A protein surface that mixes aromatic and aliphatic side chains with charged ones poses a double problem: a binder must cover the oily groups without stranding the charges away from water. The target here, a DUF397 domain-containing protein from Kineosporia sp. NBRC 101677, presents such a surface.

Target sequence: MSPQAPIDQWFKAEESDPGTDGVEVKFAVDGSIYVRDSRARGTGPILTFLPQAWEAFVRAVLNGEFDRPPMSMFDKAITHP

Starting binder, three helices in 64 residues: PPTREEIEAELAEAIEAAGGTVTEEQVEMVESLLERAEEGRMSRFDRALVRLAFMYVAVQRRRQ

This is the structural model for those sequences.
Amino acid sequence: MSPQAPIDQWFKAEESDPGTDGVEVKFAVDGSIYVRDSRARGTGPILTFLPQAWEAFVRAVLNGEFDRPPMSMFDKAITHP
Amino acid sequence: PPTREEIEAELAEAIEAAGGTVTEEQVEMVESLLERAEEGRMSRFDRALVRLAFMYVAVQRRRQ
């Protein structure tokens, strides 16, 4: 049994317009998850997440937390005393 | 069954565990992504990724 996952390869997570505009993701060898803007075409900054953050993110997506307008979620966390 | 606030707190804590500081380049990237997400040119999952990126910036700036 030879568990080989695609590692160190940038890909677009989902399509909405197959092209160049969106967000790219890469699963690094050490288990980190990298995220970048596809518009920079590989020249822009990269955000790094630990596996635990990625797992929590996926759970939030499945729970529908990101289907709402972003301002209501962040407004509650930021603007309400 | 976690609440919305528990899910957000769990995600924020996991982001914070990575440590470090956010760079100005990362902030600029996130601001650009937010604008494009609001324009409606991204998939649903890509928009969620943008909000993850925003949380990264917000969390790391807060902890300085």

Nothing here is measured at the bench; all structures and changes in binding are computed. Each design edits the baseline, the best binder so far. Edited residues belong to the binder, and the residues they touch belong to the target.

The first design changes Glu8 to Asp, Ala14 to His, Met29 to His and Leu49 to Gln. Glu8 has no steady partner, Ala14 touches Gln52 and Ala53, Met29 covers Pro45 and Leu47, and Leu49 sits among Val23, Val25, Trp54 and Phe57. Predicted affinity falls steeply, and no reliable complex emerges. A polar amide in that hydrophobic pocket is one plausible cause.

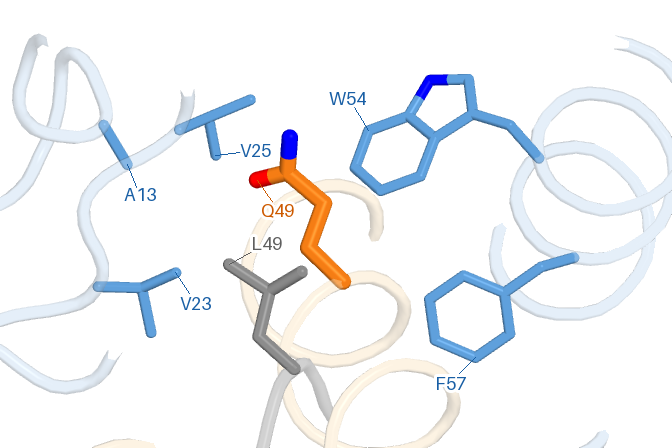
Leu49 to Gln near target Val23, Val25, Trp54 and Phe57, with the old side chain gray, the new one orange and the target blue. Only one of the repeated predictions is pictured each time, with dashes for its possible hydrogen bonds; the text counts only contacts that most of the models share.

In helix 3, Phe45 to Ile replaces a ring touching Ala13, Glu14, Phe57 and Val61, while Arg51 to Val removes a hydrogen bond to the Phe66 backbone. Computed binding hardly moves. Ile45 keeps Ala13 and Glu14, and Val51 rests against Phe66 and Phe74, so the lost contacts seem dispensable. Neither edit is kept.

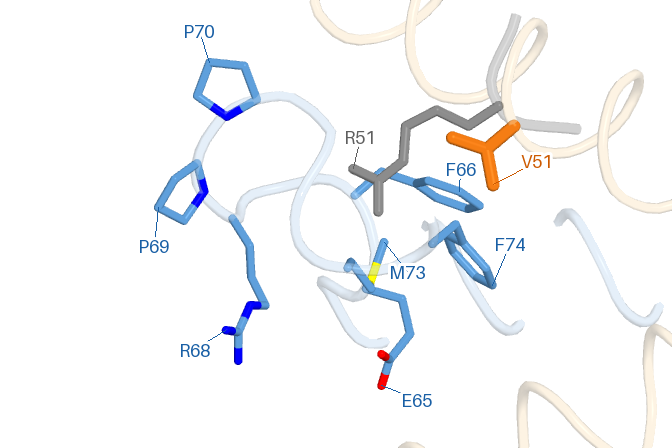
Arg51 to Val beside target Phe66, Met73 and Phe74.

The next design pairs Leu11 to Ile, where helix 1 meets Ala53, Ala56 and Phe57, with Arg51 to Gln at the Phe66 backbone. Predicted affinity rises, and this becomes the baseline. Ile11 trades Ala53 for Phe66, while Gln51 keeps the hydrogen bond and reaches Pro69. Binder Arg4 gains Phe66 and a hydrogen bond to the Glu65 backbone. Better enclosure of Phe66 may explain the gain.

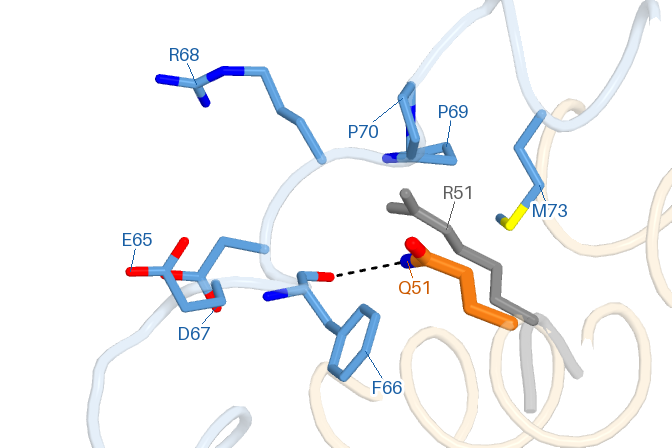
Arg51 to Gln beside target Phe66, Pro69 and Met73.

Leu33 to Ala trims a side chain touching Asp37, and Arg44 to Glu replaces one that bonds to the Val61 backbone and forms a salt bridge with Asp67. Computed binding goes down sharply. The binder cannot be placed with confidence; repulsion from Asp67 may contribute.

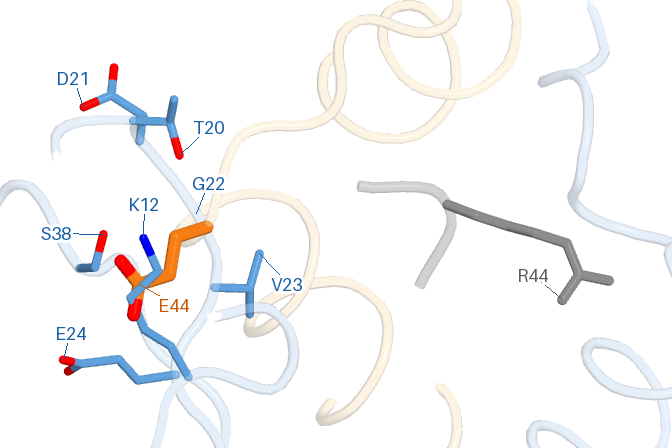
Arg44 to Glu, overlaid on the baseline pose, with target Lys12, Asp21 and Glu24.

Val30, which grazes Leu47, next becomes Ile, and Arg44, the partner of Val61 and Asp67, becomes Met. Predicted affinity falls. Ile30 settles against Leu47, but Met44 touches Asp67 without the salt bridge or hydrogen bond, a loss that probably outweighs the added packing.

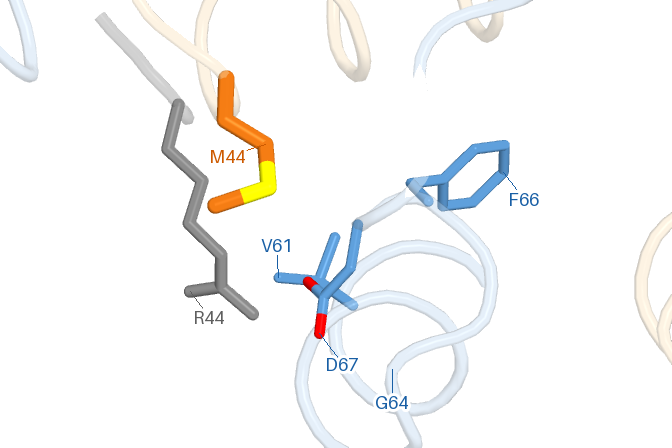
Arg44 to Met near target Val61 and Asp67.

Another design combines Met29 to Arg, Arg44 to Lys, Ala48 to Val and Ala53 to Thr. Met29 touches Arg36, Asp37, Pro45 and Leu47, Arg44 pairs with Asp67, Ala48 meets Phe57 and Phe66, and Ala53 skims Leu47 and Phe49. The fall in predicted affinity is large. Without a trustworthy pose, the cause remains unresolved.

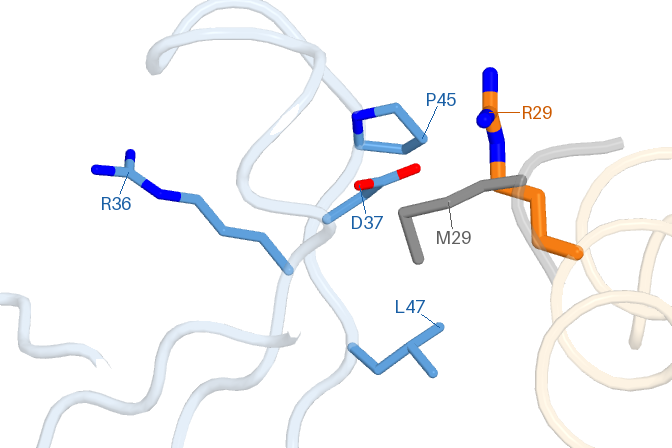
Met29 to Arg, overlaid on the baseline pose, near target Arg36, Asp37 and Leu47.

Pro2 to Met and Ser32 to Asn alter faint contacts with Glu65 and Asp37. They accompany Ile15 to Leu, at Phe49, and Leu52 to Val, at Phe49, Trp54 and Phe57. Computed binding goes down. Leu15 adds Ala53, but Val52 no longer reaches Trp54 and binder Leu49 loses Val25, suggesting a looser hydrophobic center.

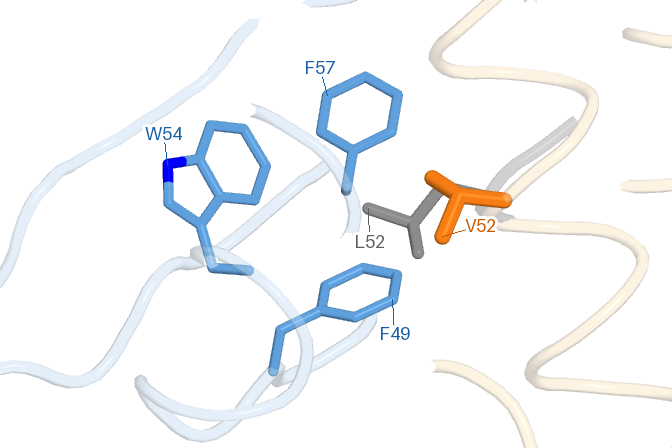
Leu52 to Val against target Phe49, Trp54 and Phe57.

Glu25 to Asp shortens a neighbor of Pro45, and Phe45 to Leu removes a ring now touching Ala13, Trp54, Phe57 and Val61. Predicted affinity stays about level, and the baseline stands. Asp25 keeps its contact while Leu45 retains only Ala13, again suggesting that the ring adds little.

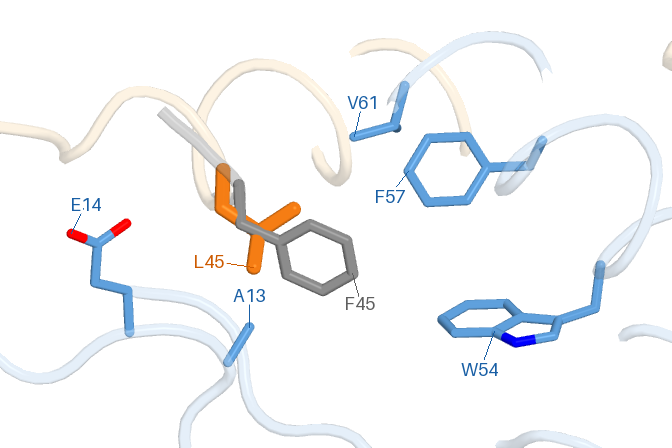
Phe45 to Leu near target Ala13, Phe57 and Val61.

Leu49 to Trp enlarges the residue among Val23, Val25, Trp54 and Phe57, while Arg61 to Tyr changes one that brushes Pro81. Computed binding goes far down. Trp49 reaches Phe27, Ile33 and Val35 but loses Phe57, and contacts elsewhere disappear. The bulky indole may pry the surfaces apart even as it gains neighbors.

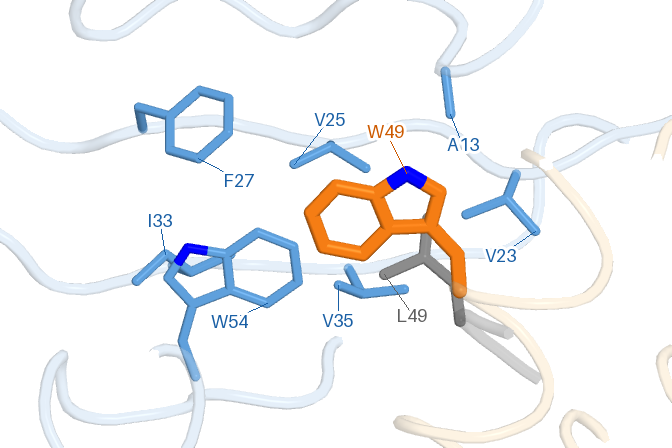
Leu49 to Trp among target Val23, Phe27, Val35 and Trp54.

Next come Arg4 to Ile at Glu65 and Phe66, Ser32 to His near Asp37, and Phe45 to Met and Leu52 to Lys, both at Trp54 and Phe57. Predicted affinity falls greatly, leaving no dependable pose. Burying a lysine charge among aromatic rings is a likely liability, though it is not tested alone.

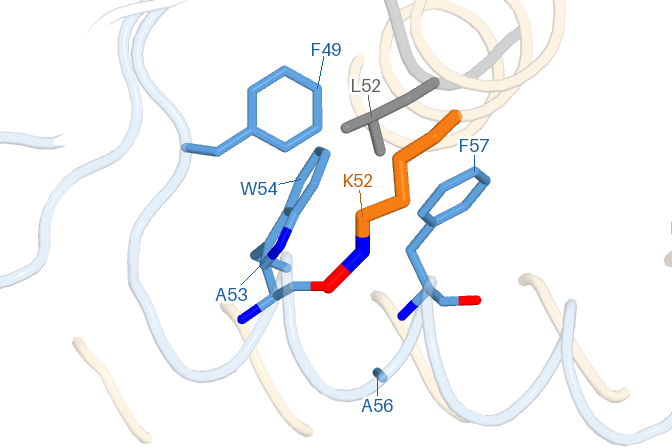
Leu52 to Lys with target Phe49, Trp54 and Phe57.

Ala48, against Phe57 and Phe66, becomes Thr, and Gln51, which bonds to Phe66 and touches Pro69 and Met73, becomes Leu. Computed binding goes down. Thr48 keeps its neighbors, but Leu51 merely touches Phe66, and binder Arg4 loses its hydrogen bond. Since valine is tolerated at position 51, the missing bond there is unlikely to be the whole explanation.

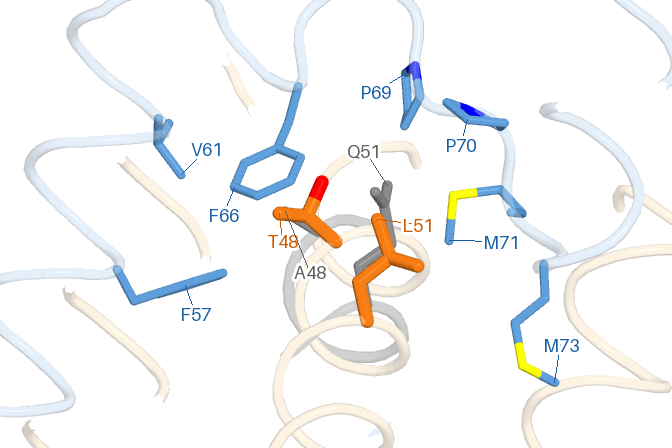
Gln51 to Leu and Ala48 to Thr near target Phe57, Phe66 and Pro69.

Ile7 to Tyr, at Ala60 and Glu65, is joined by Phe45 to Ile at Trp54 and Phe57, Gln51 to Val at Phe66, and Phe54 to Ala at Met73 and Ala77. Computed binding goes up, and all four edits enter the baseline. Tyr7 extends to Arg59 and Asn63, and binder Asp46 gains a hydrogen bond to the Val23 backbone. Ile45 touches Ala13 and Glu14, Val51 only Phe66, and Ala54 nothing steadily. A slimmer helix 3 may seat better, but no edit can take sole credit.

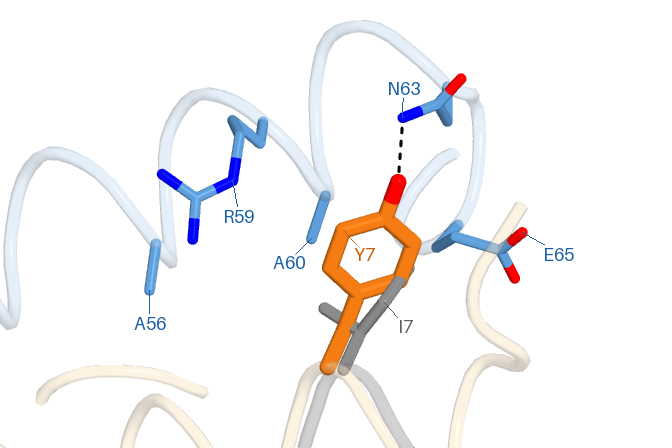
Ile7 to Tyr beside target Arg59, Ala60, Asn63 and Glu65.

Gly20 to Asn changes a loop residue with no steady partner, and Leu33 to Met changes a neighbor of Asp37. Predicted affinity falls. Asn20 bonds to the Thr48 backbone and Met33 adds Val23, so the contacts do not explain the loss; perhaps the loop needs glycine's flexibility.

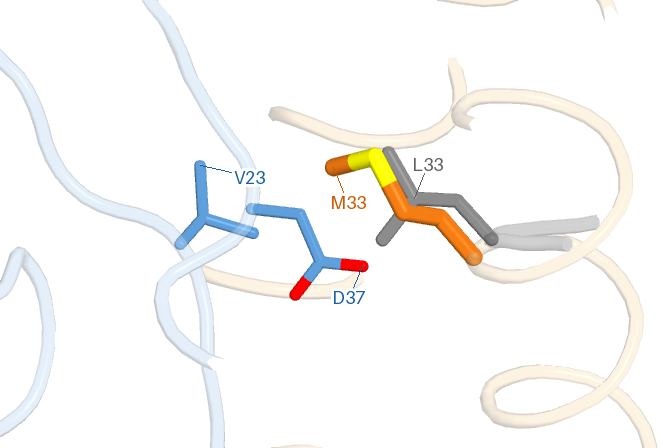
Leu33 to Met with target Val23 and Asp37.

The following design makes Ala14 to Val at Gln52 and Ala53, Leu33 to Lys at Asp37, Arg36 to Trp at a salt bridge with Asp37, and Ile45 to His at Ala13 and Glu14. Computed binding goes down steeply. No pose is convincing, so crowding and the lost salt bridge remain conjectures.

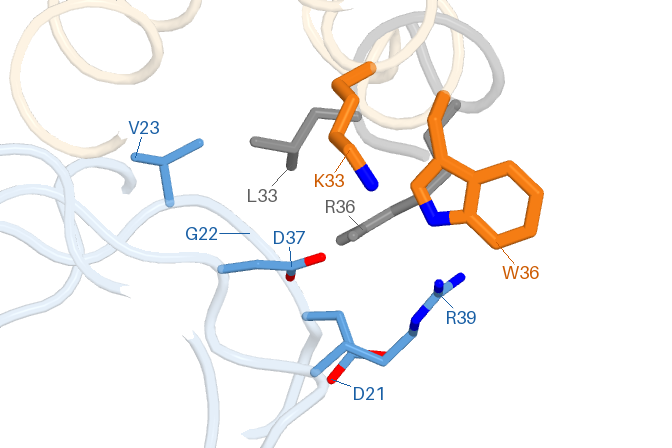
Arg36 to Trp and Leu33 to Lys, overlaid on the baseline pose, near target Asp21, Asp37 and Arg39.

Pro2 to Arg and Tyr7 to Phe, both near Glu65, come with Ile11 to Leu at Phe57 and Phe66, and Tyr56 to Gln at Leu47 and Phe49. Together they lower predicted affinity. Phe7 loses Arg59, Leu11 loses Phe66, and Gln56 gives up Leu47 while bonding to the Thr48 backbone. Binder Ile15 also leaves Phe49, so the new bond apparently cannot repay the lost packing.

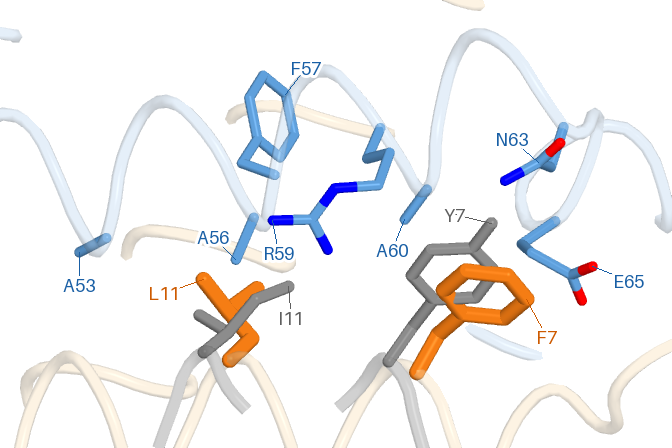
Tyr7 to Phe and Ile11 to Leu along target Ala56, Phe57, Arg59 and Ala60.

Arg4 to Met and Asp46 to Val replace residues bonded to the backbones of Glu65 and Val23, while Glu8 to Met and Arg47 to Phe alter contacts with Phe66 and Pro69. Predicted affinity falls sharply. The pose is uncertain, but these nonpolar side chains cannot reproduce those hydrogen bonds, which may matter.

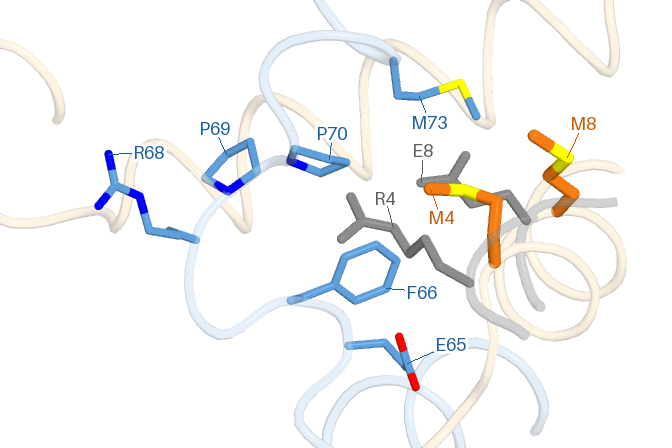
Arg4 to Met and Glu8 to Met, overlaid on the baseline pose, near target Glu65 and Phe66.

A further design combines Arg4 to Lys at the Glu65 backbone, Tyr7 to Phe at Arg59 and Asn63, Ser32 to Asp near Asp37 and Arg39, and Ala48 to Arg at Phe57 and Phe66. Computed binding is essentially unchanged, and nothing is carried forward. Asp32 forms a salt bridge with Arg39, as does Arg48 with Asp67. These may offset the hydrogen bond lost at position 4 and repulsion between Asp32 and target Asp37.

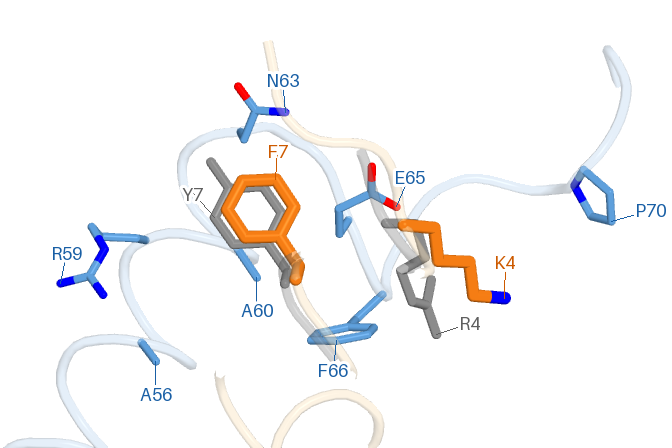
Tyr7 to Phe and Arg4 to Lys near target Arg59, Asn63 and Glu65.

Glu10 to Tyr replaces the salt bridge partner of Arg59, and Asp46 to Val replaces the hydrogen bond partner of Val23. Computed binding goes down. Tyr10 only grazes Ala56, and Val46 lies against Gly22 and Val23, seemingly poor substitutes for the polar pairings.

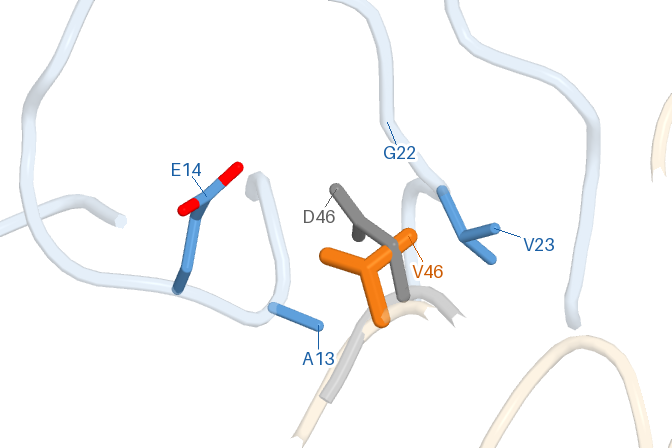
Asp46 to Val beside target Gly22 and Val23.

Leu33 to Met, at Asp37, is now paired with Met55 to Leu, at a position without steady contact. Predicted affinity holds about even, and the baseline stays. Met33 keeps Asp37 and Leu55 reaches Met73. Methionine seems tolerable here, which points toward Asn20 in the earlier pairing without proving it responsible.

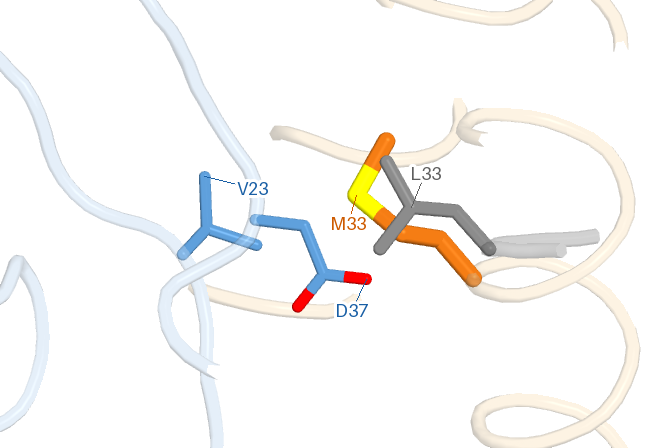
Leu33 to Met near target Val23 and Asp37.

The best design overall carries Ile7 to Tyr, Leu11 to Ile, Phe45 to Ile, Arg51 to Val and Phe54 to Ala. Its interface is modelled with confidence, and its predicted affinity exceeds that of the start.

Final sequence: PPTREEYEAEIAEAIEAAGGTVTEEQVEMVESLLERAEEGRMSRIDRALVVLAAMYVAVQRRRQ

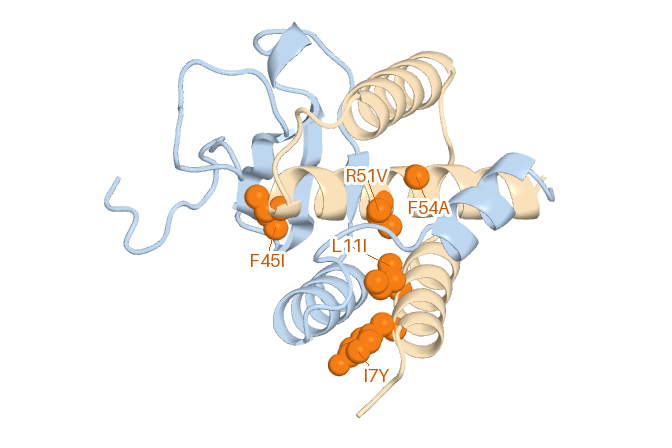
The final complex, with the target pale blue, the binder pale orange and side chains that differ from the start as orange spheres.

The predictions favor a fitted hydrophobic center: binder Leu49 and Leu52 against target Trp54 and Phe57, Ile11 reaching Phe66, and Ile15 and Tyr56 covering Phe49. An aromatic ring suits position 7, while modest aliphatic side chains suffice at 45 and 51. Around this center, they favor keeping binder Arg4 and Asp46 for backbone hydrogen bonds, Glu10 and Arg36 for salt bridges, and Arg44 and Gly20 as they are.

Because the edits come in groups, the warnings are inferences: avoid polar or oversized residues at 49, shorter or charged ones at 52, and trading the rim's polar partners for oily side chains. Added contacts alone do not raise predicted affinity.